Scientist: The target is a cupin domain-containing protein from an Acidimicrobiia bacterium: MPVIRLEEMPEIAQTGPGLDTIIMKKVIGSSKSDPSFTGPDDTSSLSITHVRVWGQLRRTICNESDRVLFIVEGGGVALVGYEPPQGFKSGDFILIPKGTPYECEGDFTYLVINSPAYREGTDFPA

The starting binder is a nanobody, numbered sequentially along its chain: QVQLQESGGGLVQPGGSLRLSCAASGTILSTDNLGWYRQAPGKERELVASISSDGIARYAESVEGRFTISRDNVKNTLYLQMNSLKPEDTAMYYCRDWEDASWGQGTQVTVSS

Predicted structure:
Amino acid sequence: MPVIRLEEMPEIAQTGPGLDTIIMKKVIGSSKSDPSFTGPDDTSSLSITHVRVWGQLRRTICNESDRVLFIVEGGGVALVGYEPPQGFKSGDFILIPKGTPYECEGDFTYLVINSPAYREGTDFPA
Amino acid sequence: QVQLQESGGGLVQPGGSLRLSCAASGTILSTDNLGWYRQAPGKERELVASISSDGIARYAESVEGRFTISRDNVKNTLYLQMNSLKPEDTAMYYCRDWEDASWGQGTQVTVSS
Repeated sequence: MPVIRLEEMPEIAQTGPGLDTIIMKKVIGSSKSDPSFTGPDDTSSLSITHVRVWGQLRRTICNESDRVLFIVEGGGVALVGYEPPQGFKSGDFILIPKGTPYECEGDFTYLVINSPAYREGTDFPA
Repeated sequence: QVQLQESGGGLVQPGGSLRLSCAASGTILSTDNLGWYRQAPGKERELVASISSDGIARYAESVEGRFTISRDNVKNTLYLQMNSLKPEDTAMYYCRDWEDASWGQGTQVTVSS
């Protein structure tokens, strides 16, 4: 199906300490490399996940994929690599090259676009 | 340069109320995404309330129904109304304008008999 409807994608909820909330809907990806992807089309060249965050995305690093976060709504602060903290809001893009640690905090919704597609087990604490 | 000044904390008995204020200079709060955090001794800073640029408010489960976040565009001020206060609400409270990545000095809230 060339049109993928977000409201039809299953929610995957992760709740962190201190009331952090992360709710994901995996829209495009590879079921071969990511068992939690159950979407209708399957590709290894990129993945796209819709993510809702209230609180903190704790610092992480992925050595396999470049990432772009597109901020759909809300706002927060990002620390990417060793750059000074930067605020973000709806309409902003955050580039995270492979091998670059990053963290975010706030109340926001974003699309994470990975190239190549996200592979389970490749995000590590940094 | 953005500056945030929290005020309105104090000592209050359980069940009491306080209203915290966050006055801003160098930014206009009415279009920003904003939050209130708190930090109790020995604990990490935690988000307790947020209000989006579109005016949608969200709350930590532990304070929902008791706390209300709001802003006054005329005064360029963010508020946190805290009702039915409990000893576990004791903390230093901070406002945050996420678009400017800054922290204020905080205001102490102490709930004890």

How does it sit?

Colleague: Every structure and binding effect here comes from computation, not measurement. The nanobody lies across the target's strands. Its W98 covers target G75, G76, G106 and D107, while its S50 and R58 engage target W54 and D107. Binder Y37 and R96 hold target E105, and binder E44 pairs with the target's own R58.

Scientist: Binder S50 hydrogen-bonds to target W54 and D107, and binder E99 rests against target K89. Do you estimate that S50Y with E99I strengthens, weakens or preserves binding?

Colleague: Weakens it greatly, by this estimate. No reliable pose emerges. Tyrosine may be too bulky for serine's place, though either mutation could be responsible.

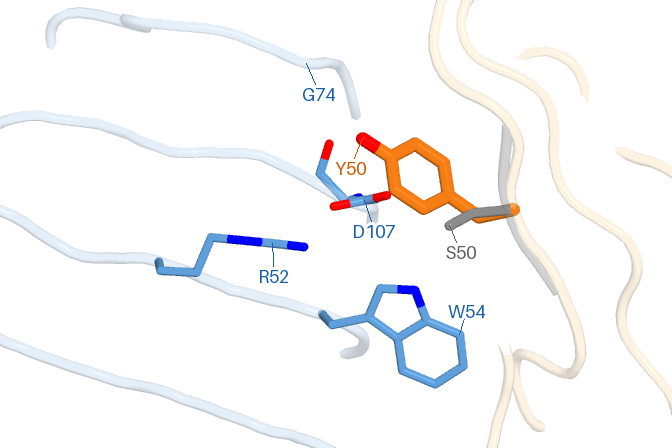
S50Y is overlaid on the earlier pose near target W54 and D107, with the old side chain gray, the new one orange and target residues blue. Each close-up shows one of several predicted models, with close polar atoms joined by dashes; the text goes by what most predictions agree on, which may be fewer bonds.

Scientist: Binder N33 hydrogen-bonds to the backbone of target G74, beside the glycines under binder W98. Would N33D with W98I help or hurt?

Colleague: Hurt, the prediction says. Both new side chains only graze the target, and the bond to its G74 disappears. The pair probably fits this glycine patch too loosely.

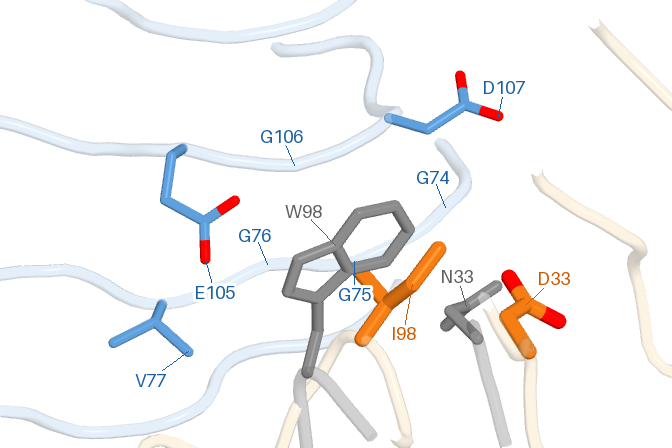
W98I and N33D are shown with target G74, G75, G76 and G106.

Scientist: Is W98F alone, changing the ring over those glycines, bad news for binding?

Colleague: No, it's predicted to be good news, and this variant becomes the running best. F98 still covers target G75, G76 and G106 but leaves D107. Target W54 now hydrogen-bonds to the backbone of binder L47 instead of binder S50. Glycines expose flat backbone that plausibly suits either ring, so why phenylalanine wins is unclear.

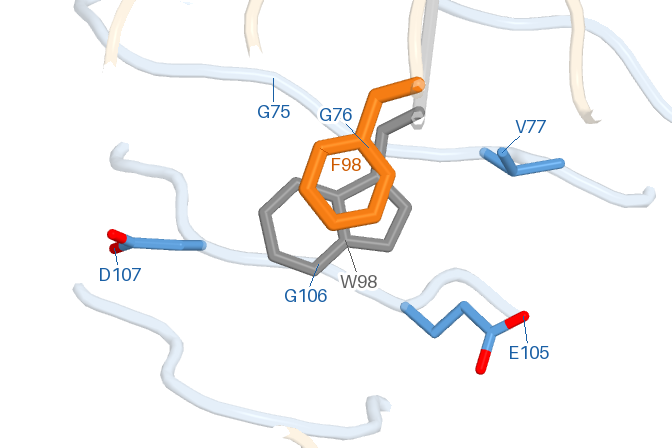
W98F is shown with target G75, G76, G106 and D107.

Scientist: Binder R58 now forms salt bridges with target E73 and D107, touches target W54 and sits near target R52. What is your estimate for R58E together with N33D, at the bond to target G74?

Colleague: Much weaker binding, by this estimate, with no dependable pose. Added negative charge near the target's acidic residues may be repelled, but the mutations' effects can't be separated.

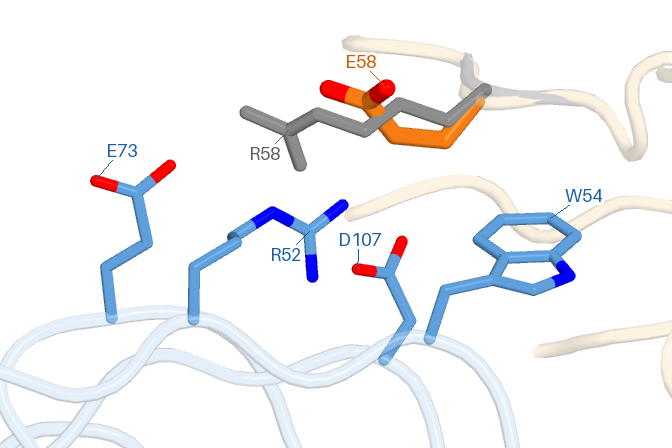
R58E is overlaid on the earlier pose beside target R52, W54, E73 and D107.

Scientist: Neither I28 nor S52 of the binder makes lasting contact with the target. Would I28D with S52L help or hurt?

Colleague: Help, as modelled, and both join W98F in the running best. L52 reaches target G74 and D107, and binder S50 regains its bond to target W54, while D28 stays off the interface. Leucine filling unused space is a plausible reason, although neither mutation is isolated.

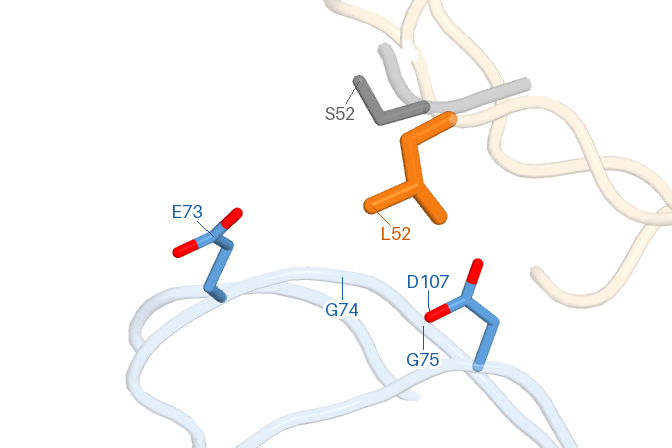
S52L is shown with target E73, G74, G75 and D107.

Scientist: Binder L29 also lacks a consistent partner on the target. Is L29I bad news?

Colleague: No, neither good nor bad in the prediction. Isoleucine finds no partner either, which probably explains it. The running best keeps L29.

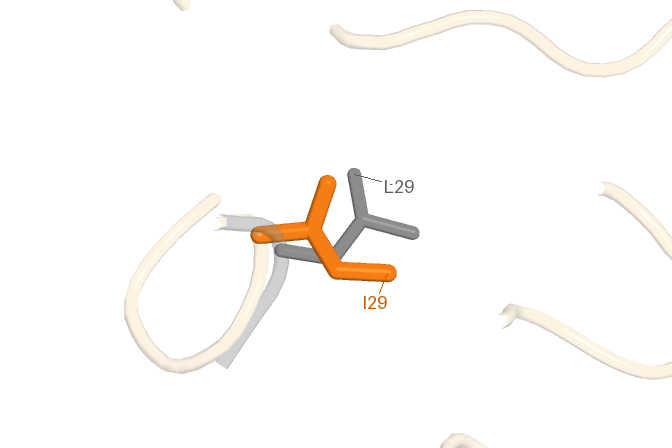
L29I is shown with no target residue near enough to draw.

Scientist: Binder L52 lies against target G74 and D107. Does L52F strengthen, weaken or preserve binding?

Colleague: Weakens it, by this estimate. The ring keeps those contacts and adds target E73, but binder S50 loses its bond to target W54 as neighbouring contacts rearrange. Perhaps the ring is too large here: touching more need not mean fitting better.

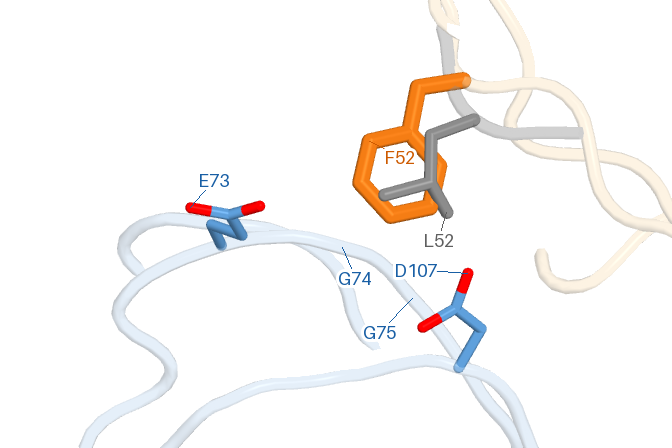
L52F is shown beside target E73, G74, G75 and D107.

Scientist: Binder R58 pairs with target D107 and leans on target R52 and W54, while binder Y59 just brushes that tryptophan. Would R58I with Y59L help or hurt?

Colleague: Hurt badly, according to the prediction, which yields no trustworthy pose. Isoleucine cannot make arginine's salt bridge, a likely cost, though Y59L may contribute.

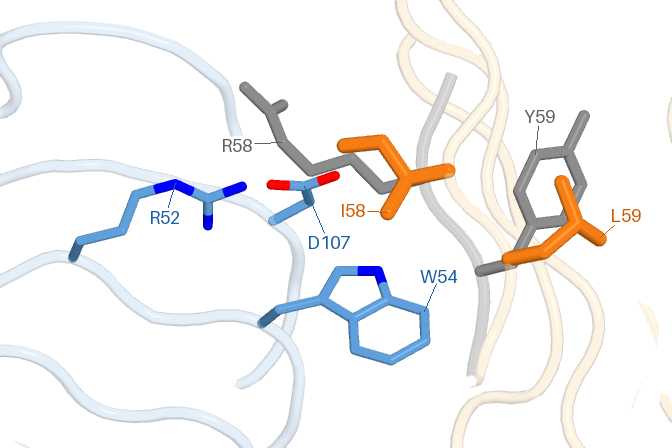
R58I and Y59L are shown with target R52, W54 and D107.

Scientist: Binder S50 bonds to target W54 and D107, and binder F98 covers the glycine patch. Is S50R with F98W bad news?

Colleague: Yes, it's predicted to be bad news. R50 gains a salt bridge to target D107, and W98 reaches target V77. However, binder N33 loses its bond to target G74, and binder L52 leaves target D107. The larger side chains may displace their neighbours.

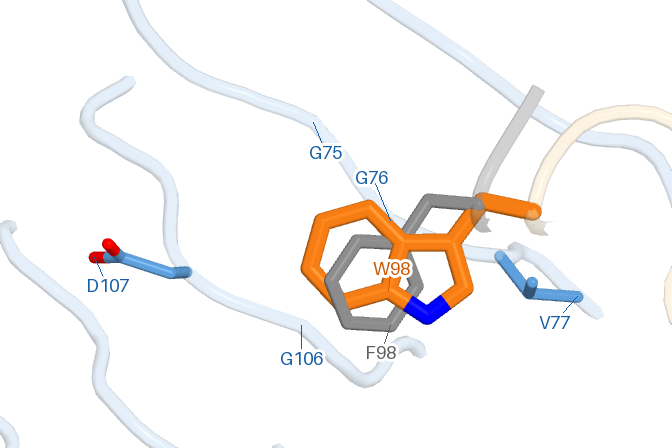
F98W is shown with target G75, G76, V77 and G106.

Scientist: With binder Y59 skimming target W54 and binder F98 on the glycines, what is your estimate for Y59F plus F98H?

Colleague: Binding is about preserved, by this estimate, so neither is kept. F59 still skims target W54, and H98 covers target G75 and G76 but not G106. Hydrogen bonds from binder Y37 to target E105 and from binder S50 to target W54 drop out. New contacts, including binder L47's backbone bond to target W54, may compensate.

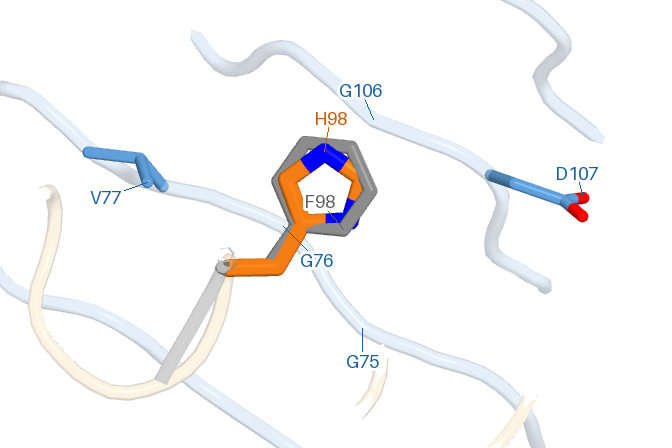
F98H is shown with target G75, G76, V77 and G106.

Scientist: Would F98W alone, over the same glycines, help or hurt?

Colleague: Neither, really, as computed, so F98 stays. Tryptophan adds target V77 and D107 without apparent benefit. Phenylalanine's earlier advantage thus seems to depend on context, and S50R becomes the likelier cause of the setback when paired with F98W.

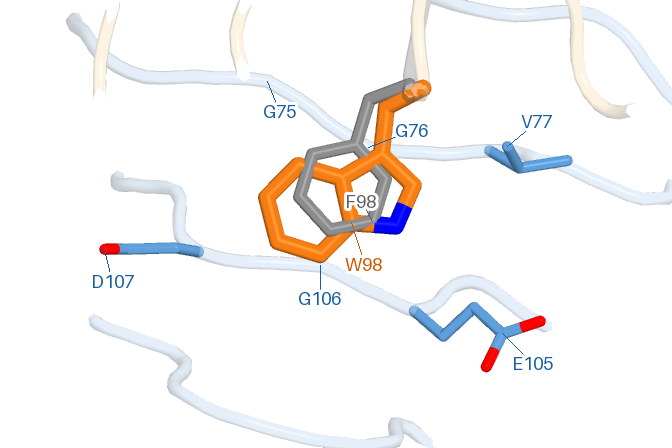
F98W is shown beside target G75, G76, V77, G106 and D107.

Scientist: Binder R58 bridges to target D107, and binder A101 nestles against target V77 and P85. Is R58W with A101Y bad news?

Colleague: Yes, very bad news for predicted binding, and no convincing pose remains. The lost positive charge, crowding where alanine sat, or both could explain it.

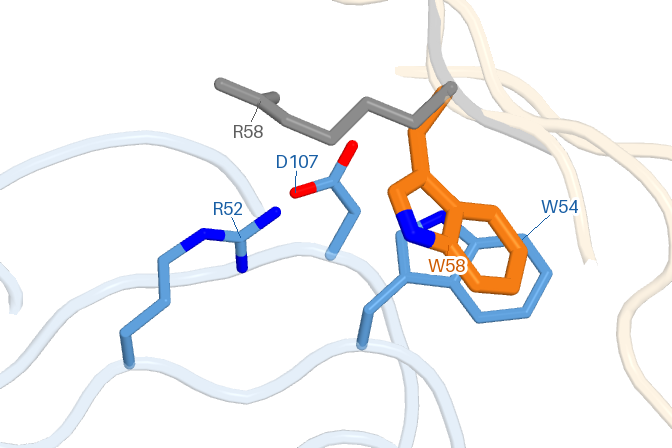
R58W is overlaid on the earlier pose near target R52, W54 and D107.

Scientist: Binder N33 touches target G74 and G75, and binder D54 sits near the like-charged target E73. Does N33R with D54G strengthen, weaken or preserve binding?

Colleague: Weakens it sharply, by this estimate, and the binder can't be placed reliably. Arginine may not fit where asparagine meets the target's backbone, or glycine may loosen the binder's loop, outweighing any relief from repulsion.

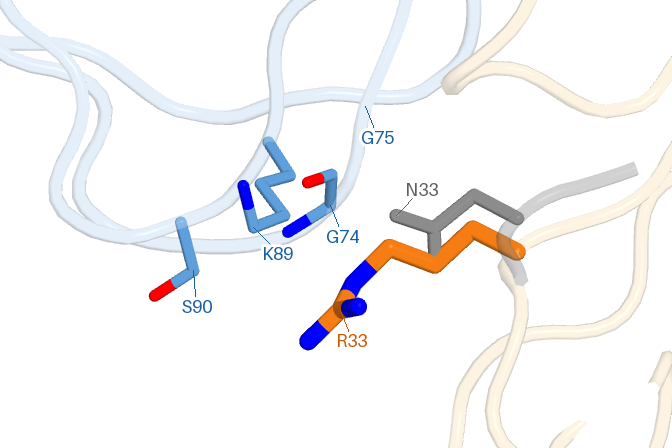
N33R is shown with target G74, G75, K89 and S90.

Scientist: Binder S50 and L52 both contact target D107. Would S50R with L52D help or hurt?

Colleague: Hurt severely, in the prediction, leaving no credible pose. S50R is already suspect, and aspartate would put negative charge beside target D107 while giving up leucine's packing. Both may contribute.

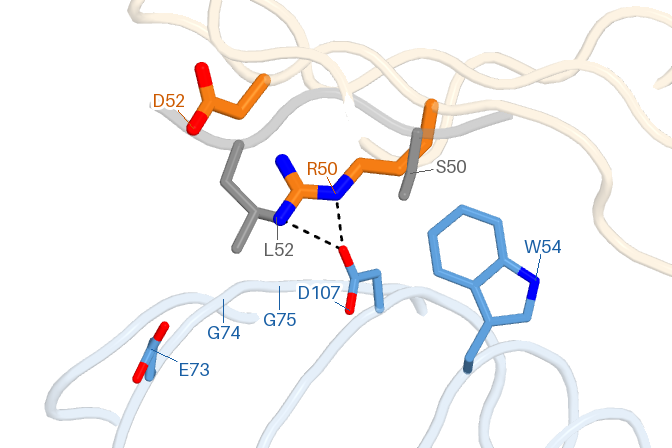
S50R and L52D are shown with target W54, E73, G74 and D107.

Scientist: Binder E99 rests against target K89. Is E99L bad news?

Colleague: No, neither good nor bad as modelled, and it isn't kept. Leucine touches target F88 as well as K89, while binder Y37 loses its bond to target E105. A negative charge at binder position 99 seems dispensable.

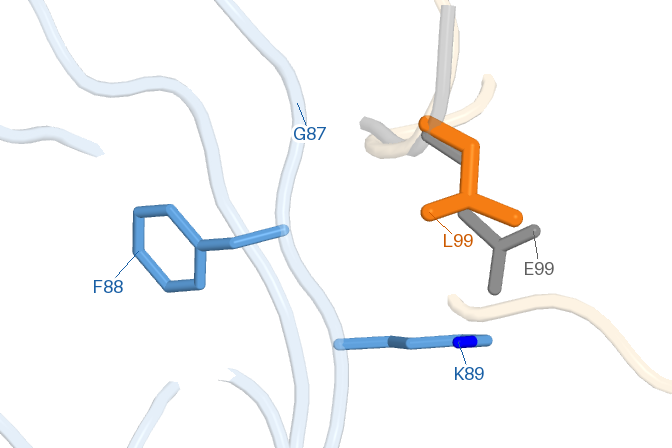
E99L is shown with target G87, F88 and K89.

Scientist: Binder L52 meets target G74 and D107, and binder F98 meets target G75, G76 and G106. What is your estimate for L52I with F98M?

Colleague: They roughly preserve binding, by this estimate, and the running best stands. I52 keeps leucine's contacts and adds target E73, while M98 lies over target G106 and D107. Similarly sized nonpolar side chains appear tolerable, at least together.

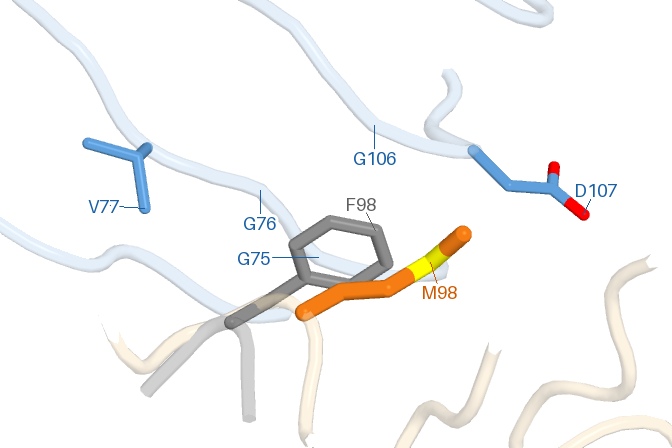
F98M is shown with target G75, G76, G106 and D107.

Scientist: Binder E99 touches target K89, while binder D100 has no stable contact. Would E99D with D100T help or hurt?

Colleague: Help, by prediction, and both enter the running best. D99 only brushes target G87 and K89, T100 has no regular partner, and binder R58 adds packing against target D107. These contacts don't really explain the gain; an effect on loop shape is possible.

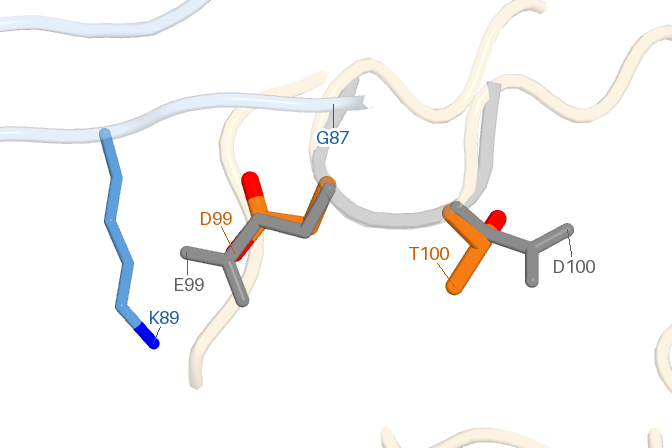
E99D and D100T are shown with target G87 and K89.

Scientist: Binder R58 now lies against target R52, W54 and D107, with its salt bridge intact, and binder F98 still covers the glycines. Is R58S with F98L bad news?

Colleague: Yes, predicted binding is far worse. S58 retains only target W54, and L98 keeps target G75 and G106 but loses G76. The missing salt bridge and the missing ring could both matter.

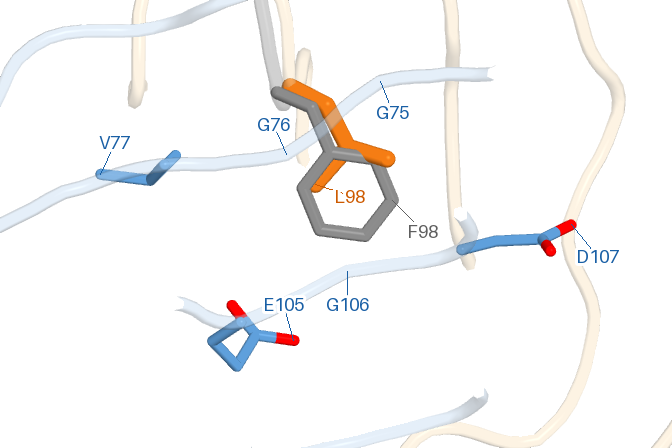
F98L is shown with target G75, G76, G106 and D107.

Scientist: Which design is best overall?

Colleague: The one carrying I28D, S52L, W98F, E99D and D100T, predicted to bind far better than the start, with a confidently modelled interface: QVQLQESGGGLVQPGGSLRLSCAASGTDLSTDNLGWYRQAPGKERELVASILSDGIARYAESVEGRFTISRDNVKNTLYLQMNSLKPEDTAMYYCRDFDTASWGQGTQVTVSS

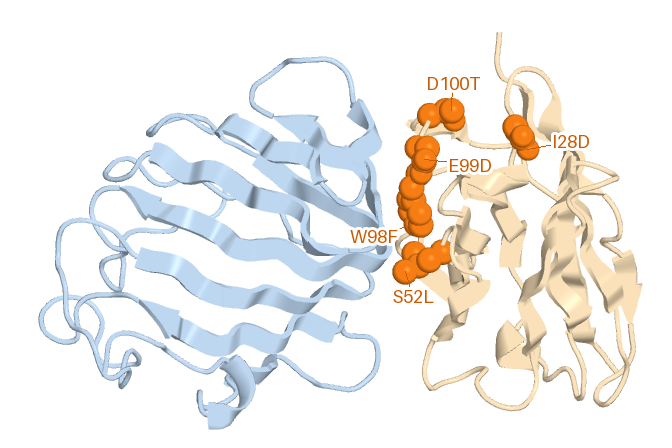
The final complex is shown with the target pale blue, the binder pale orange and side chains that differ from the start as orange spheres.

Scientist: So what does this target want from a binder?

Colleague: The predictions favor close cover of its glycine patch, with polar partners for the nearby acids. At binder position 98, phenylalanine matches or beats tryptophan. Histidine and methionine are tolerated in paired mutations, whereas isoleucine and leucine appear only in losing pairs. Binder position 52 suits a medium aliphatic side chain against target G74 and D107.

They also favor keeping the binder's small S50 and positive R58 at target W54 and D107, and its N33 at the backbone of target G74. Every variant replacing one of these fares worse, though always with a second mutation present. Binder R96 and Y37 at target E105, binder L47 at target W54 and binder E44 at target R58 support the modelled interface, but no variant replaces them.

The predictions argue against bulky side chains at binder positions 50 and 52 and, less directly, against new negative charges facing target E73 and D107. Binder position 99 is more forgiving, with aspartate favored when threonine follows it.